The target was the probable ribosome maturation protein RlbA from Bacillus subtilis: MANPISIDTEMITLGQFLKLADVIQSGGMAKWFLSEHEVLVNDEPDNRRGRKLYVGDVVEIEGFGSFQVVN

The starting antibody Fv, numbered sequentially along each chain, was: VH: QVQLVQSGAEVKKPGSSVKVSCKASGYIFIDARYSWVRQAPGQGLEYLGIIAPAFELTNYNEKFKGRVTITADKSTSTAYMELSSLRSEDTAVYYCARSLSKSFSPTKGTNVWGQGTMVTVSS VL: DVVMTQSPLSLPVTLGQPASISCRSSQSLQDSRGSTSLYWFQQRPGQSPRRLIYKLSNRDSGVPDRFSGSGSGTDFTLKISRVEAEDVGVYYCMQTARSSITFGQGTKLEIK

Predicted starting complex, target first:
Amino acid sequence: MANPISIDTEMITLGQFLKLADVIQSGGMAKWFLSEHEVLVNDEPDNRRGRKLYVGDVVEIEGFGSFQVVN
Amino acid sequence: QVQLVQSGAEVKKPGSSVKVSCKASGYIFIDARYSWVRQAPGQGLEYLGIIAPAFELTNYNEKFKGRVTITADKSTSTAYMELSSLRSEDTAVYYCARSLSKSFSPTKGTNVWGQGTMVTVSS
Amino acid sequence: DVVMTQSPLSLPVTLGQPASISCRSSQSLQDSRGSTSLYWFQQRPGQSPRRLIYKLSNRDSGVPDRFSGSGSGTDFTLKISRVEAEDVGVYYCMQTARSSITFGQGTKLEIK
Repeated sequence: MANPISIDTEMITLGQFLKLADVIQSGGMAKWFLSEHEVLVNDEPDNRRGRKLYVGDVVEIEGFGSFQVVN
Repeated sequence: QVQLVQSGAEVKKPGSSVKVSCKASGYIFIDARYSWVRQAPGQGLEYLGIIAPAFELTNYNEKFKGRVTITADKSTSTAYMELSSLRSEDTAVYYCARSLSKSFSPTKGTNVWGQGTMVTVSS
Repeated sequence: DVVMTQSPLSLPVTLGQPASISCRSSQSLQDSRGSTSLYWFQQRPGQSPRRLIYKLSNRDSGVPDRFSGSGSGTDFTLKISRVEAEDVGVYYCMQTARSSITFGQGTKLEIK
């Protein structure tokens, strides 16, 4: 069951999403986190901190669960 | 040369807590993830949870209903597992295990286990 | 939780003969790319577990080539082509395809 993470904008980047979801403590950690973990966006590997996410998108982090963008 | 050395055996009364340490050496502590697994006498392996110390990111087995807490001290390269409200069925050997992040590729990485810590819960 | 079921639970084998251990999951462990988050561990008597196989079929460093993993979806197999005395122990499958990690109940390999 994916953890719902509400956004109040049309779009959020993967790096911003990781901070919003409390996966990382600061935006500056995003590049390091993505280099160290297997991350899937909608079942596809994607480690780009600038990857655009929209409502309905699912971010999976191996070993640490799934997070869904919701409004 | 990578080693995980756990704290010594413990005897505890029901209702108390235990905190087991797992000191890592021979590798950069924050470049790995640390899992905790237990094994009751004569039984199989049971997963407790995991921490990624660089990010203080944890995930827990829901079975333990908030009784387990996993932490890390980066300054001493040590992971900890604390189990509260102990019951007799918590008697087990508790293992820590290190897995490498994807940056250190599983093809070169090793899954290293500590020696285990016997925790006995009895009145 | 994904239930991992091993068979047999006890496996006596003659030295030099092959051994085969089955593991089945209650849900598919395969992602949309075909990657399978299935692992095999060995625990020799009196020792900590050690990983043998990661991601279905990849041998860990230092694991002899007589060990191989295979399978798909929900049905997985660990094979030992020629059992040696040092192979005595308990073998566990494990999955990481969901947020909760679960192990099979173990298969005890013994020399008869």

All structures and binding effects here were model predictions, and experiments might show something different.

The first mutant carried VH S99R, at a CDR-H3 serine that had no stable contact with the target. The predicted effect on binding, judged against the parent, was a large reduction. The model could not place the mutant reliably, so its contacts offered no explanation, though a long, charged side chain may not have fitted at the base of the loop. The starting design remained the parent.

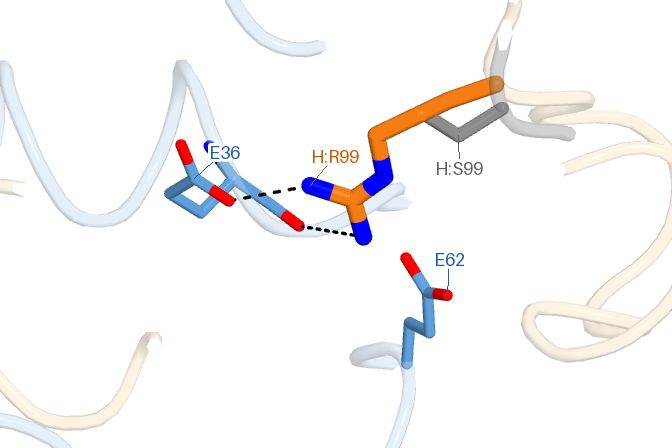
VH S99R near target E36 and E62, with the parent overlaid on the mutant's pose, the old side chain in gray, the new one in orange and target residues in blue. The close-ups each come from a single predicted structure, whose polar contacts are dashed; the discussion ignores those that don't recur across predictions.

VL R33M replaced a CDR-L1 arginine that rested against target P45. Once this edit was in place, the binder was predicted to hold the target more loosely, and the parent was kept. Methionine still touched P45, so the local contact did not explain the loss. Farther away, VH I30 left target W32, VH F55 lost its backbone hydrogen bond to target Q25, and VH R33 switched its hydrogen bonding from target E62 to E36 and H37.

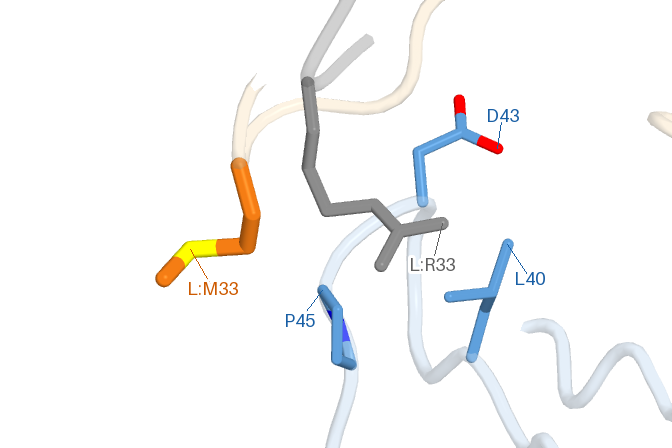
VL R33M beside target L40, D43 and P45.

VH A54F enlarged a CDR-H2 alanine that lay against target W32. This mutant was expected to bind worse than the parent and was set aside. The phenylalanine reached target M29 as well as W32, and VH E56 gained a hydrogen bond to target Q25, but VH I30 lost contact with W32. The ring may have been too bulky to let the neighboring loops settle together against this target helix.

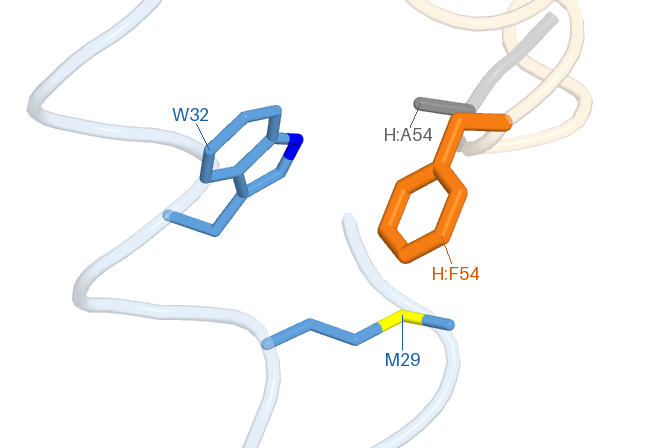
VH A54F with target M29 and W32.

VH F55W altered a CDR-H2 phenylalanine that nestled among target M29, W32, F33 and H37 and hydrogen-bonded to Q25 through its backbone. The prediction showed essentially no change from the parent, which stayed. Tryptophan kept the Q25 bond and the contacts with W32, F33 and H37, while trading M29 for target I24 and E36. This largely aromatic patch seemed to accept either ring without rewarding the larger one.

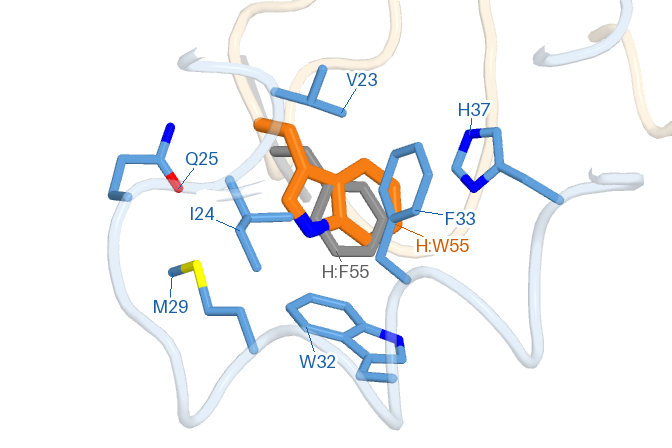
VH F55W among target I24, Q25, M29, W32, F33 and H37.

VH N59S shortened a CDR-H2 asparagine that hydrogen-bonded to the backbone of target G63 and leaned on F64. The resulting mutant was modelled as about as tight a binder as the parent and was not carried forward. Serine reproduced both interactions, which suggested that either small polar side chain could do the job.

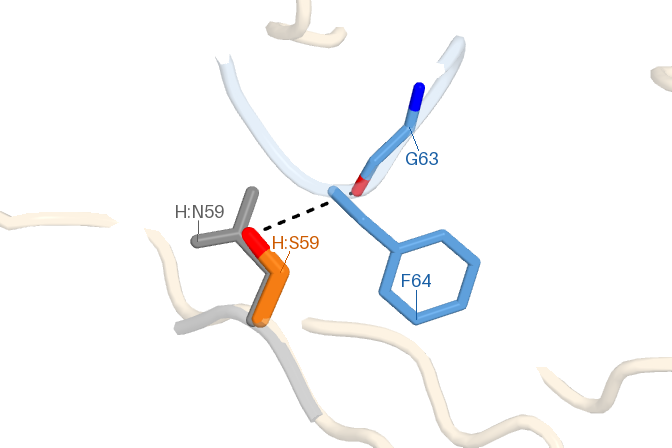
VH N59S next to target G63 and F64.

VH E56D/S103T changed a CDR-H2 glutamate that grazed target Q25 and a CDR-H3 serine that hydrogen-bonded to target E36. Basically, the pair left predicted binding where it was, and the parent stood. The aspartate still only brushed Q25, while the threonine hydrogen-bonded to the backbones and side chains of target S35 and E36. Hydrogen bonds to target Q25, D43 and E62 disappeared elsewhere, perhaps cancelling that local gain.

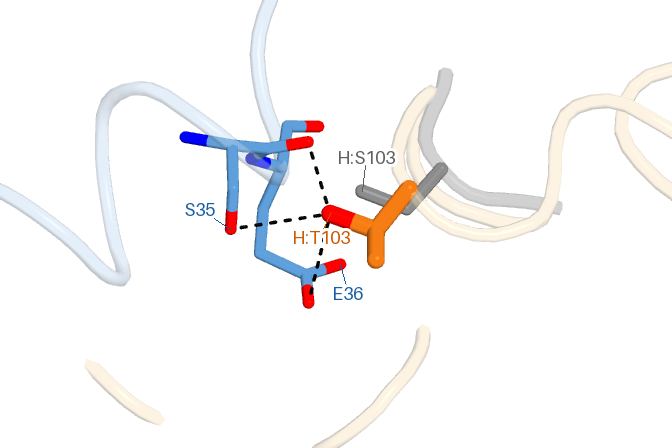
VH S103T with target S35 and E36.

VH N59M returned to the asparagine that bonded to the target G63 backbone and touched F64. Its computed effect, relative to the parent, was a steep drop in binding, and the edit was discarded. No dependable pose emerged. Since serine had been tolerated here, the likely problem was that methionine was longer and could not donate a side-chain hydrogen bond.

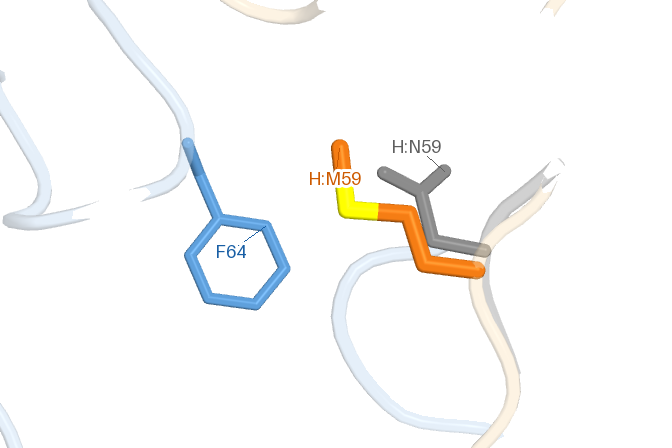
VH N59M near target F64, with the parent overlaid on the mutant's pose.

VL R33E/S99G reversed the charge of the arginine on target P45 and removed the side chain of a CDR-L3 serine that touched target G65. With both edits in place, the binder was predicted to hold the target far more tightly, and this mutant became the parent. The glutamate stayed on P45, and the glycine formed a backbone-to-backbone hydrogen bond with G65. Glycine's small size and flexibility plausibly let the main chains pair, although neither edit was tested alone and the credit could not be divided.

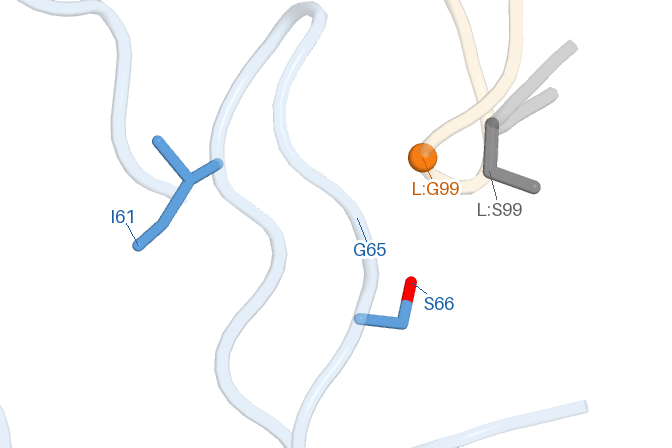
VL S99G alongside target I61, G65 and S66.

The next mutant, VH A52L/VL G99H, changed a CDR-H2 alanine lying on target F64 and the glycine paired with target G65. It was expected to bind far worse than the new parent and was dropped. The model found no trustworthy arrangement for the complex. Both edits added bulk where the binder closely approached adjacent target residues, so crowding at either site was a reasonable guess.

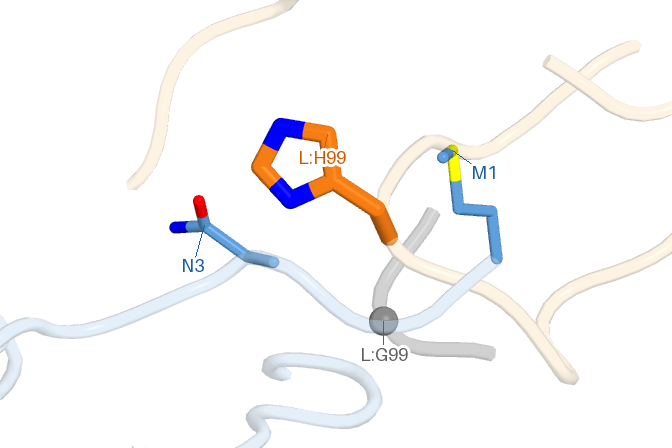
VL G99H near target M1 and N3, with the parent overlaid on the mutant's pose.

VH I50Y/VL E33Y/VL T96H introduced rings at three positions. In the parent, VH I50 touched target F64, VL E33 touched target P45, and VL T96 lay against target E62 and hydrogen-bonded to it. The prediction was a severe regression from the parent, so none of these edits was kept. The pose was too uncertain to read contacts from. The rings may have overfilled the space around F64 and E62, but no single edit could be blamed.

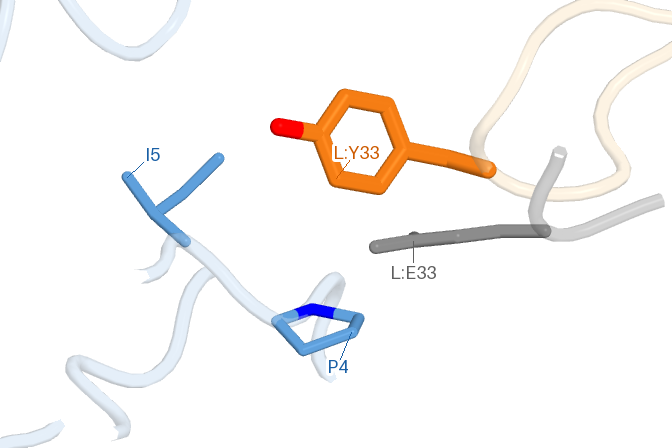
VL E33Y near target P4 and I5, with the parent overlaid on the mutant's pose.

VH R33D/S101L/S103T replaced a CDR-H1 arginine that touched target H37 and F64, along with two CDR-H3 serines that had no lasting target contact in this parent. The resulting mutant was modelled as a tighter binder and became the parent. VH D33 hydrogen-bonded to H37 while staying on F64, VH L101 settled against target E62, and VH T103 made no persistent contact. Nearby, VH F104 gained contact with target E36, while VH K102 let go of target L34, H37 and E38. A short hydrogen-bond acceptor may have suited the histidine, and leucine may have buried more surface, but the gain belonged to the edits as a set.

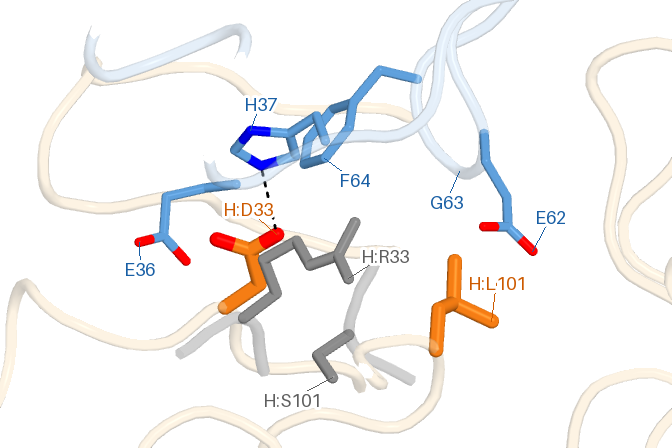
VH R33D/S101L with target E36, H37, E62, G63 and F64.

VH E56D was then tried alone, at the glutamate that only skimmed target Q25. In effect, it pushed computed binding neither up nor down, and the parent was retained. The aspartate formed a hydrogen bond to Q25, while VL G99 lost a backbone hydrogen bond to target E60. Together with the earlier paired edit, this suggested that the length of the acidic side chain mattered little here.

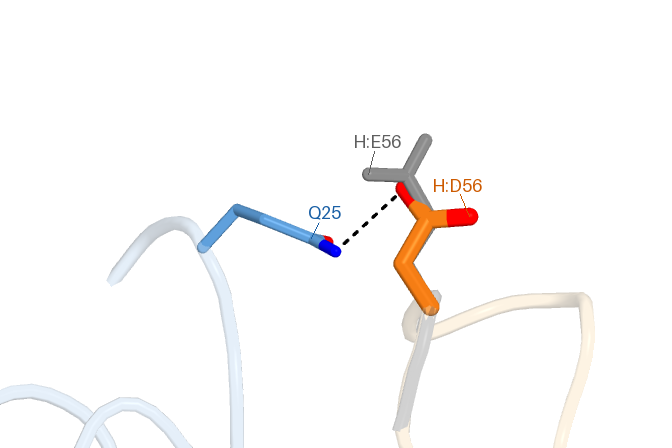
VH E56D beside target Q25.

VL D31K/E33M replaced two acidic residues in CDR-L1. VL D31 had touched target L40, D43 and P45, and VL E33 had rested on P45, close to the like charge of target E44. The predicted effect on binding, judged against the parent, was neutral, and the edits were not kept. The lysine formed salt bridges with target D43 and E60, and the methionine lay against E44. However, neither touched P45, and VL S32 lost backbone hydrogen bonding to D43. Better charge pairing may have been offset by a poorer fit of the loop.

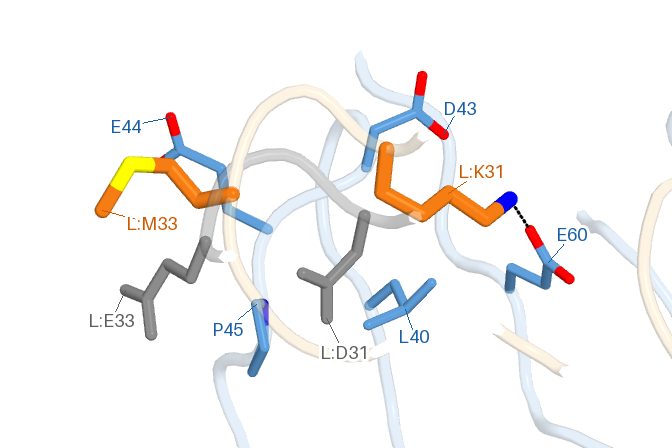
VL D31K/E33M with target L40, D43, E44, P45 and E60.

VH F104R exchanged a CDR-H3 phenylalanine that lay across target S35, E36, H37 and E38. Once the edit was made, the binder was predicted to grip the target more tightly, and the mutant became the parent. The arginine hydrogen-bonded to the backbone of target L34, paired its own backbone with that of E36, and touched E36, H37, E38 and N47. VH I30 also regained target W32, although VL K55 lost its salt bridge to target E38. A flexible, positive hydrogen-bond donor probably suited the free carbonyls and acidic side chains at this helix end better than a nonpolar ring did.

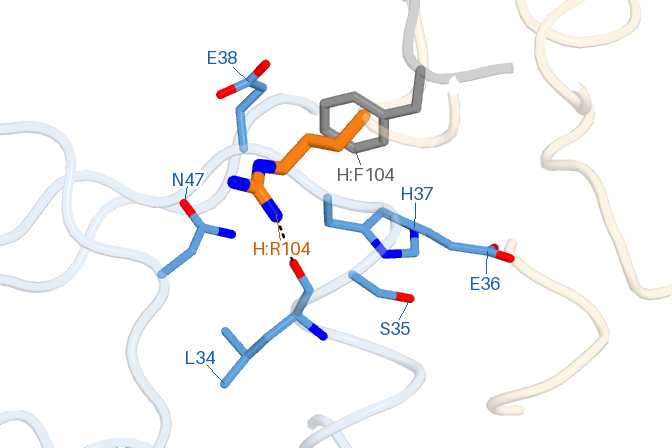
VH F104R among target L34, S35, E36, H37, E38 and N47.

The best design overall carried VH R33D/S101L/S103T/F104R and VL R33E/S99G. It was predicted to bind far better than the start, with a confidently modelled interface. Its sequence was: VH: QVQLVQSGAEVKKPGSSVKVSCKASGYIFIDADYSWVRQAPGQGLEYLGIIAPAFELTNYNEKFKGRVTITADKSTSTAYMELSSLRSEDTAVYYCARSLLKTRSPTKGTNVWGQGTMVTVSS VL: DVVMTQSPLSLPVTLGQPASISCRSSQSLQDSEGSTSLYWFQQRPGQSPRRLIYKLSNRDSGVPDRFSGSGSGTDFTLKISRVEAEDVGVYYCMQTARGSITFGQGTKLEIK

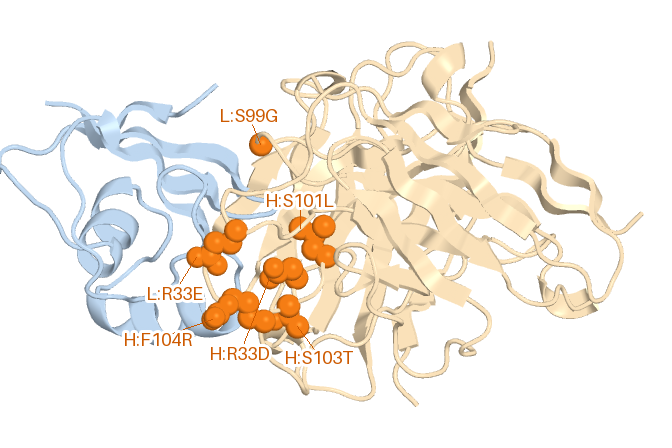
The whole final complex, with the target in pale blue, the binder in pale orange and the side chains that differ from the start as orange spheres.

Taken together, the predictions favored a close hydrophobic fit from VH. An aromatic residue at VH 55 lay among target W32, F33 and H37, with VH I30 and A54 also on W32, while VH I50, A52 and L57 surrounded target F64. Alanine was preferred to phenylalanine at VH 54, and VH 59 did best with a small polar side chain able to bond to the target G63 backbone.

Around that core, the predictions favored polar contacts, often to the target's main chain. Arginine at VH 104, facing target L34 and E36, was the only edit to improve predicted binding on its own. Glycine at VL 99, glutamate at VL 33, aspartate at VH 33, leucine at VH 101 and threonine at VH 103 were supported only in combination. In the final model, target E62 was held by VL Y39, K55 and T96, target D43 by VL S32 and R98, and target E36 by VH T103, R104 and K108.

The predictions disfavored arginine at VH 99, methionine at VH 59, the lone VL R33M edit, and combinations that added bulk against target E62, F64 and G65. New hydrogen bonds or salt bridges did not guarantee a predicted gain, so an edit was best judged by what the whole interface kept as well as by what the new side chain touched.